Designing a nanobody against the bacterial UPF0102 protein DEO54_10385

The target is the bacterial UPF0102 protein DEO54_10385: MINFGTEAVNLVKVGRREKGSAAEDLALEFLLKRGLVLLERNWRVGHKELDLLMKSTNEATEEQRLHVIEVRSLSEPNLQLPFETVDIKKQRAVISAASAYIYRNQIMYETQFDIVSVLFEKDGNIRIDYLPEAFNPKW

The starting nanobody, numbered sequentially rather than by an antibody scheme, is: QLQLVESGGGLVQAGGSLRLSCTASGSPNEIGWFRQGPGKEREFVAVIIVASGRTYYVDSVKGRFTISRDNAKNTLYLQMNSLKSEDTAVYYCAAVQDTPYTLNDYWGKGTRVTVSS

Here is the predicted structure of the unmutated complex.
Amino acid sequence: MINFGTEAVNLVKVGRREKGSAAEDLALEFLLKRGLVLLERNWRVGHKELDLLMKSTNEATEEQRLHVIEVRSLSEPNLQLPFETVDIKKQRAVISAASAYIYRNQIMYETQFDIVSVLFEKDGNIRIDYLPEAFNPKW
Amino acid sequence: QLQLVESGGGLVQAGGSLRLSCTASGSPNEIGWFRQGPGKEREFVAVIIVASGRTYYVDSVKGRFTISRDNAKNTLYLQMNSLKSEDTAVYYCAAVQDTPYTLNDYWGKGTRVTVSS
Repeated sequence: MINFGTEAVNLVKVGRREKGSAAEDLALEFLLKRGLVLLERNWRVGHKELDLLMKSTNEATEEQRLHVIEVRSLSEPNLQLPFETVDIKKQRAVISAASAYIYRNQIMYETQFDIVSVLFEKDGNIRIDYLPEAFNPKW
Repeated sequence: QLQLVESGGGLVQAGGSLRLSCTASGSPNEIGWFRQGPGKEREFVAVIIVASGRTYYVDSVKGRFTISRDNAKNTLYLQMNSLKSEDTAVYYCAAVQDTPYTLNDYWGKGTRVTVSS
């Protein structure tokens, strides 16, 4: 098999996804390609868990942001609505866990809460949709 | 929504040639071919990067297969020469559209290629 390590194409990655990649792995890879830097994965506090914690830096302003990312895994044909928002109870849990992370790590830059939806379609197609700032806390 | 339609599959004797076509309803970032042989997992065959024209092949087809694209017809081709029995497979056209907010992959229904000895 040819090594594409220095010039990986998206289509080759699509082929690899059909070999059982998890939704979180796909979401992480998607966000890394878009310039986000991974801080923590599956970070736990108490009974709560954050899927992905990542950082962005705005190229023009050098502004940094903490991204608290909830990954949604959806499958056809059994899904009613593949892109529904995170319910209020889950939002409160995510905000609470994020507050703990921010305090423990003394994060001084702004925080945003994002959703990445990974849809596994019946024909083997995979669709990833990124919803930045999908919800905002009322601190 | 990108649609992909393959054609050109059939029965051919070993050593023969066949040309597959894939017509796309839009302009993907990458478009290429995968194949699935009997009892095997789907495998990458060849891809073209639309913006640069650069191509990549799996080792087993290098020198025998050529991927190309006709921009005017929005059509992808796979010229398959010196065919072997191990090339017997369903060949799928596949494409990727990649934007800041989405990553979508698309697959054709496939076209069957049978190489007889």

All structures and binding changes here are computed predictions, not laboratory measurements.

The first trial changes asparagine 104 to aspartate in CDR3, the binder's third hypervariable loop. With this substitution in place, predicted binding is weaker than for the starting design, which remains the incumbent, or best design so far. Asn104 rests against the target's Arg127. Aspartate might seem a natural partner for arginine, but the variant cannot be placed reliably on the target, so its contacts offer no explanation.

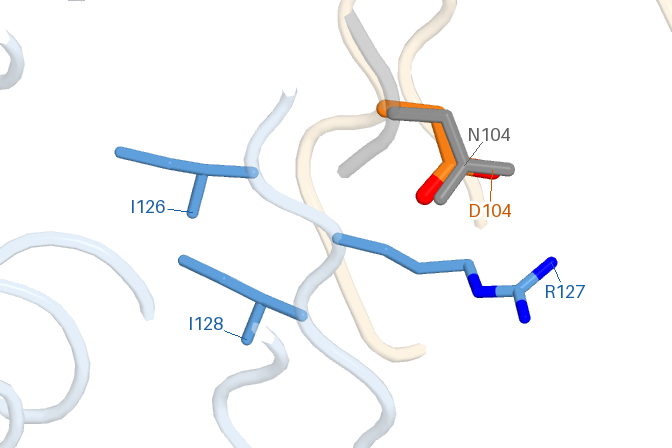
Asparagine 104 (gray) to aspartate (orange), overlaid on the earlier pose, with target Ile126, Arg127 and Ile128 in blue. Here and below, any dashes link polar atoms that lie close in one sampled model; a bond that most other predictions lack is treated as absent in the text.

Trial 2 changes alanine 95 to phenylalanine at the base of CDR3. The predicted effect on binding, judged against the incumbent, is a reduction. Ala95 only grazes the target's Leu11, and the variant has no dependable binding orientation. There may be too little room for an aromatic ring.

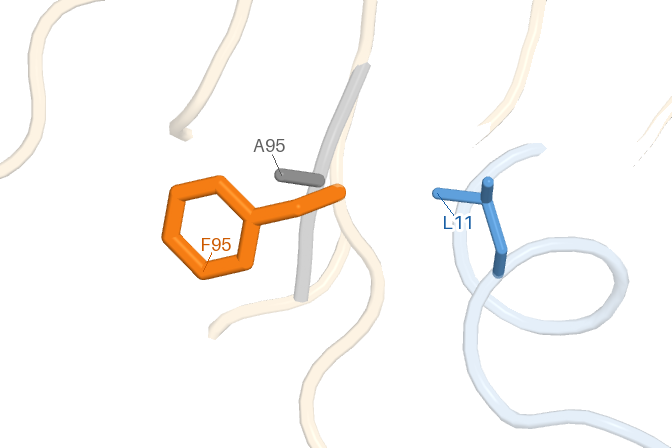
Alanine 95 to phenylalanine, overlaid on the earlier pose, with target Leu11.

Trial 3 changes the neighboring valine 96 to lysine. Once this is done, the binder is expected to grip more loosely than the incumbent. Val96 sits against the target's Asn10, Leu11 and Val14, whereas the variant's placement is uncertain. A long, charged side chain probably suits this largely nonpolar helical patch poorly.

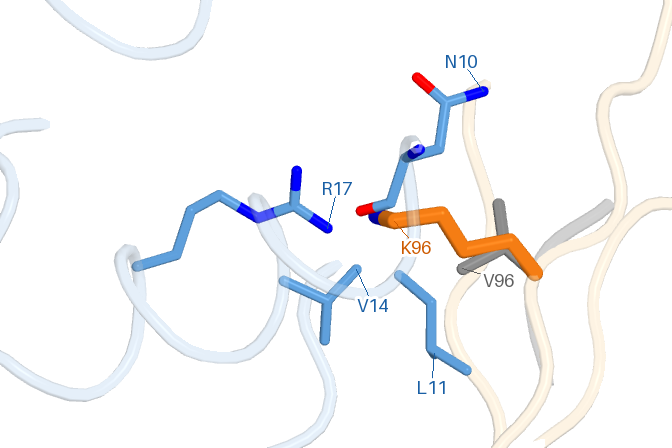
Valine 96 to lysine, overlaid on the earlier pose, with target Asn10, Leu11, Val14 and Arg17.

Trial 4 changes arginine 54 to lysine in CDR2. Predicted affinity improves over the incumbent. Arg54 forms a salt bridge with the target's Glu7, while lysine finds no lasting partner. Elsewhere, the binder's Trp107 gains a backbone hydrogen bond to target Asn125, and the binder's Asp105 stops packing against that residue. These shifts do not clearly explain the gain. Lys54 is carried forward.

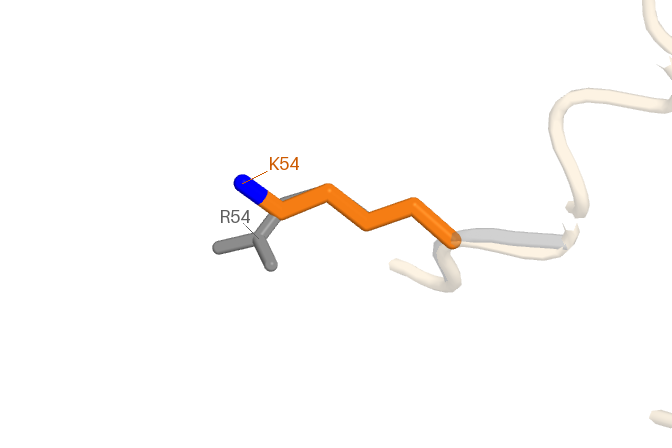
Arginine 54 to lysine, with the old binder overlaid on the new pose and no target residue near enough to draw.

Trial 5 changes tyrosine 101 to leucine in CDR3. With leucine in place, predicted binding is far weaker than for the incumbent. Tyr101 pairs its backbone with the target's Tyr130 and packs against target Pro132. Leucine could in principle make the same backbone bond, yet no reliable complex emerges, and the cause is unclear.

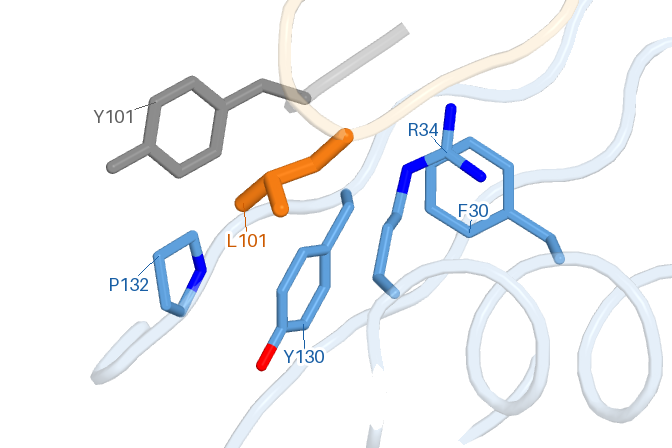
Tyrosine 101 to leucine, overlaid on the earlier pose, with target Phe30, Arg34, Tyr130 and Pro132.

Trial 6 changes the next loop residue, threonine 102, to isoleucine. The computed effect is a large reduction in binding. Thr102 only brushes the target's Phe30, Arg34, Ile128 and Asp129, and the variant cannot be positioned with confidence. Such light contacts do not account for so large a loss.

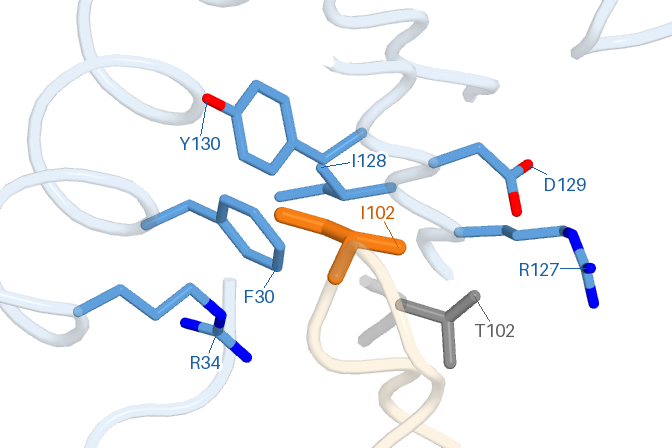
Threonine 102 to isoleucine, overlaid on the earlier pose, with target Phe30, Arg34 and Arg127 through Tyr130.

Trial 7 changes glycine 32 to serine, just after CDR1. The binder is now expected to grip far more loosely than the incumbent. Gly32 scarcely reaches the target's Phe4, and the serine variant has no trustworthy placement. Even a small side chain may crowd this part of the binder.

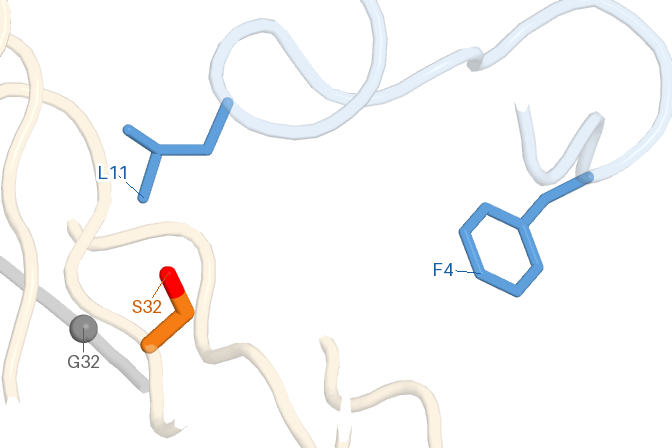
Glycine 32 to serine, with target Phe4 and Leu11.

Trial 8 changes asparagine 104 to histidine. Modelled affinity improves over the incumbent, in which Asn104 both packs against and hydrogen bonds to the target's Arg127. Histidine keeps the packing and bonds instead to target Glu121, plausibly because its polar ring reaches further. The binder's Lys54 also gains a salt bridge, and its Tyr56 a hydrogen bond, to target Glu7, while its Thr102 bonds to target Asp129. His104 joins the incumbent.

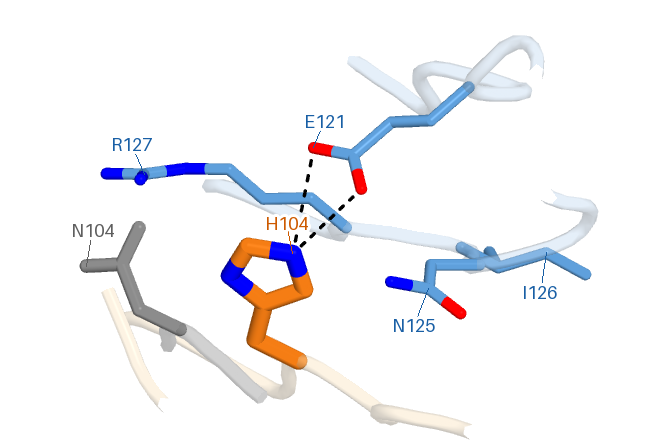
Asparagine 104 to histidine, with target Glu121, Asn125, Ile126 and Arg127.

Trial 9 changes aspartate 105 to leucine, late in CDR3. With this substitution, predicted binding is far stronger than for the incumbent. Both residues pack against the target's Val14 and Ile126 and pair with the backbone of Ile126, although leucine gives up aspartate's additional hydrogen bond there. The likely benefit is the removal of a charge from nonpolar surroundings, where shedding water is costly.

Elsewhere, binder Glu30 gains a salt bridge to target Lys33, binder Leu103 meets target Val14, and binder Trp107 bonds to the backbone of target Gly124, while binder Phe44 loses touch with target Ile2. Leu105 is carried forward.

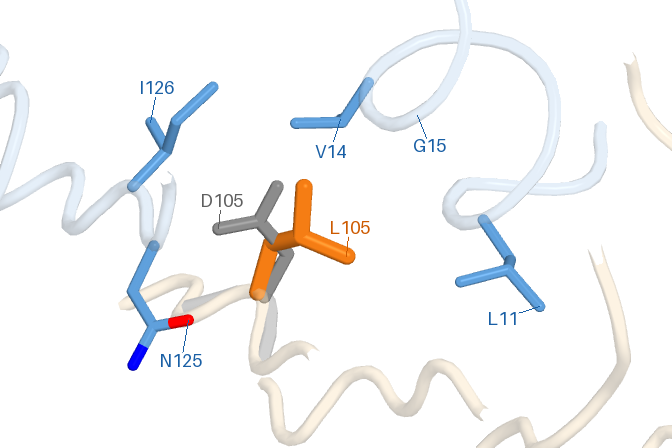
Aspartate 105 to leucine, with target Leu11, Val14, Gly15, Asn125 and Ile126.

Trial 10 changes tyrosine 101 to valine. The predicted effect, judged against the incumbent, is neutral. Valine keeps the backbone bond and packing with the target's Tyr130 but loses target Pro132. The ring thus appears dispensable here, and the earlier loss with leucine may reflect that residue's shape or the different incumbent. With nothing gained, Tyr101 stays.

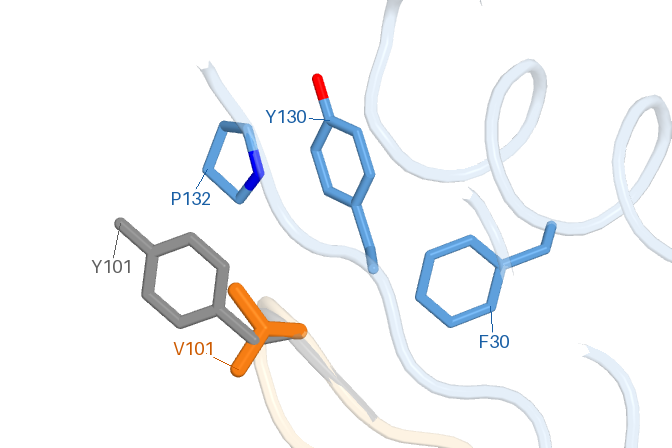
Tyrosine 101 to valine, with target Phe30, Tyr130 and Pro132.

Trial 11 changes threonine 99 to valine in CDR3. The binder is expected to grip about as tightly as the incumbent. Either residue hydrogen bonds to the target's Arg34 through its own backbone, which suggests that the threonine hydroxyl contributes little. Thr99 is kept.

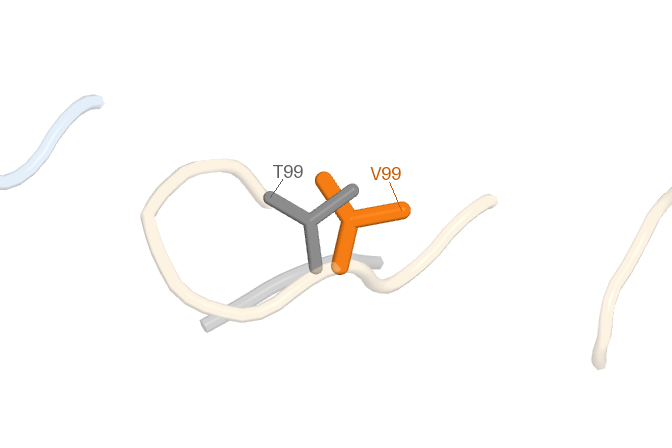
Threonine 99 to valine, with no target residue near enough to draw.

Trial 12 changes leucine 103 to glycine in CDR3. Predicted affinity is diminished versus the incumbent. Leu103 nestles among the target's Asn10, Val14, Phe30 and Ile128, whereas glycine retains only the backbone pairing with Ile128. The binder shifts, and its Glu30 loses contact with target Val9 and Asn10. Leucine probably serves as a hydrophobic anchor, and it stays.

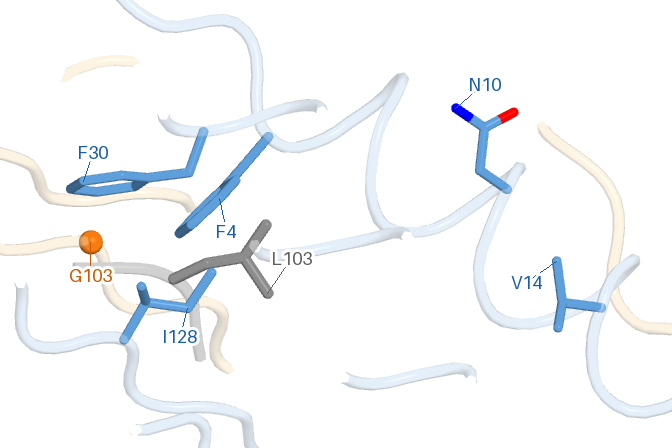
Leucine 103 to glycine, with target Phe4, Asn10, Val14, Phe30 and Ile128.

Trial 13 changes tyrosine 101 to lysine. With lysine in place, computed binding is about the same as for the incumbent. It loses the packing against the target's Tyr130 but keeps the backbone bond and the contact with target Pro132. This again suggests that the ring is optional, though the incumbent is unchanged.

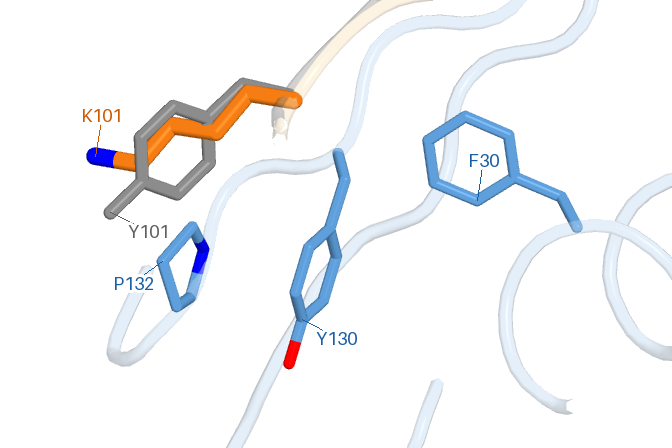
Tyrosine 101 to lysine, with target Phe30, Tyr130 and Pro132.

Trial 14 changes threonine 102 to leucine. The modelled effect on binding is neutral. A hydrogen bond to the target's Asp129 gives way to packing against its Arg127, and binder Lys54 loses its salt bridge to target Glu7. The gain and losses may roughly cancel, and Thr102 stays.

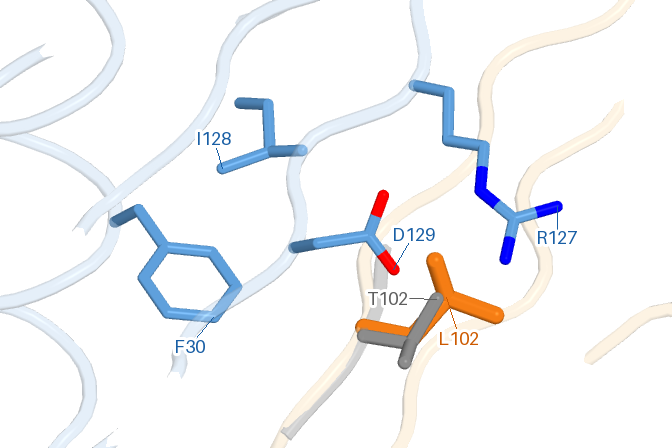
Threonine 102 to leucine, with target Phe30, Arg127, Ile128 and Asp129.

Trial 15 changes leucine 105 to glutamine. The binder is predicted to hold on about as tightly as the incumbent. Glutamine keeps the contact with the target's Val14 and the backbone pairing with its Ile126, but no longer packs against the latter. Tolerance of a neutral, polar residue supports the idea that losing aspartate's charge matters more than adding hydrophobicity. Leu105 remains.

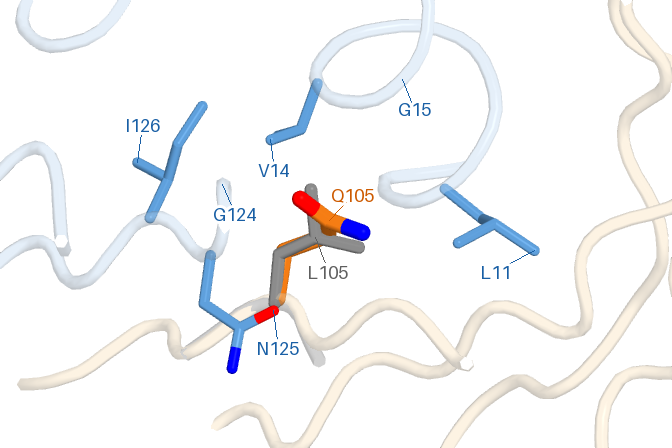
Leucine 105 to glutamine, with target Val14, Gly124 and Ile126 among the residues drawn.

Trial 16 changes leucine 105 to arginine. Predicted affinity is greatly diminished versus the incumbent. Arginine keeps leucine's contacts and adds hydrogen bonds to the backbones of the target's Val14 and Gly124, so contacts alone do not explain the loss. As with aspartate, the cost of partly burying a charge may outweigh the extra bonding.

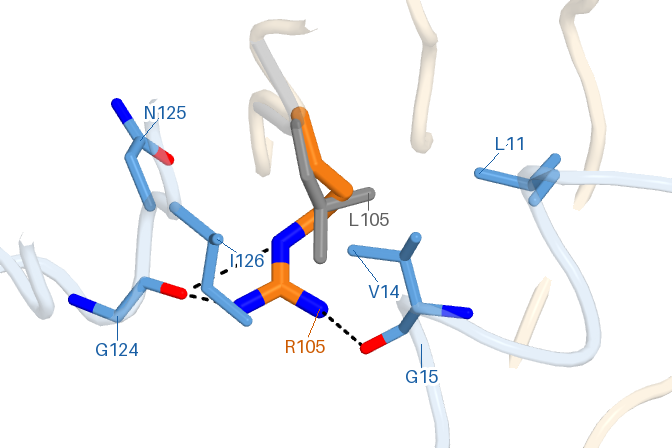
Leucine 105 to arginine, with target Val14, Gly124 and Ile126 among the residues drawn.

Trial 17 changes threonine 102 to valine. With valine in place, predicted binding about matches the incumbent's, and Thr102 is kept. Like leucine, valine trades the bond to the target's Asp129 for packing against its Arg127. Neither hydrophobicity nor branching alone therefore explains the earlier loss with isoleucine, which may depend on the design it is tried in.

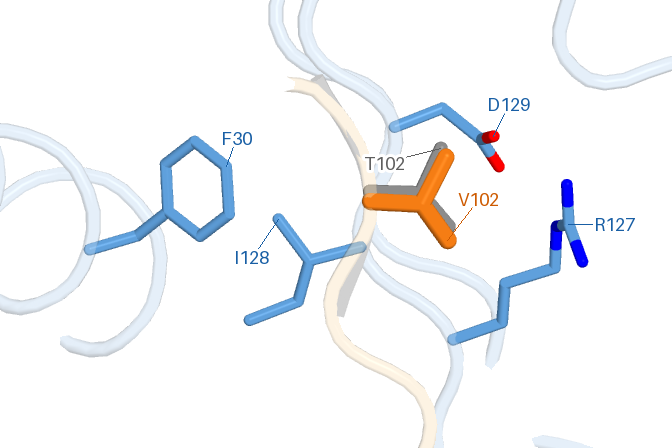
Threonine 102 to valine, with target Phe30, Arg127, Ile128 and Asp129.

The best design overall combines arginine 54 to lysine, asparagine 104 to histidine and aspartate 105 to leucine. It has a confidently modelled interface and is predicted to bind far better than the starting nanobody.

Its sequence is: QLQLVESGGGLVQAGGSLRLSCTASGSPNEIGWFRQGPGKEREFVAVIIVASGKTYYVDSVKGRFTISRDNAKNTLYLQMNSLKSEDTAVYYCAAVQDTPYTLHLYWGKGTRVTVSS

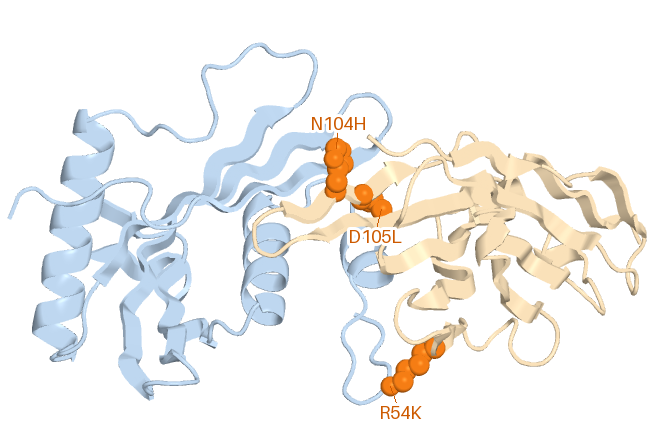
The final complex, with the target pale blue, the binder pale orange and the side chains that differ from the start as orange spheres.

The predictions favor a binder whose CDR3 runs along the target's strand, pairing the backbones of binder residues 101, 103 and 105 with target Tyr130, Ile128 and Ile126. They favor nonpolar side chains at binder positions 96 and 103, against the target helix bearing Asn10 and Val14, and an uncharged one, leucine or glutamine, at 105. Histidine suits position 104, where in the final model it hydrogen bonds to the target's Glu121 and Arg127. Lysine is preferred to arginine at 54, for unclear reasons.

Binder positions 99, 101 and 102 accept some variation once those features are present, although the large losses with leucine at 101 and isoleucine at 102 in an earlier design call for caution. The predictions disfavor a charge of either sign at 105, lysine at 96, aspartate at 104, glycine at 103, and enlarging the binder's Gly32 to serine or its Ala95 to phenylalanine.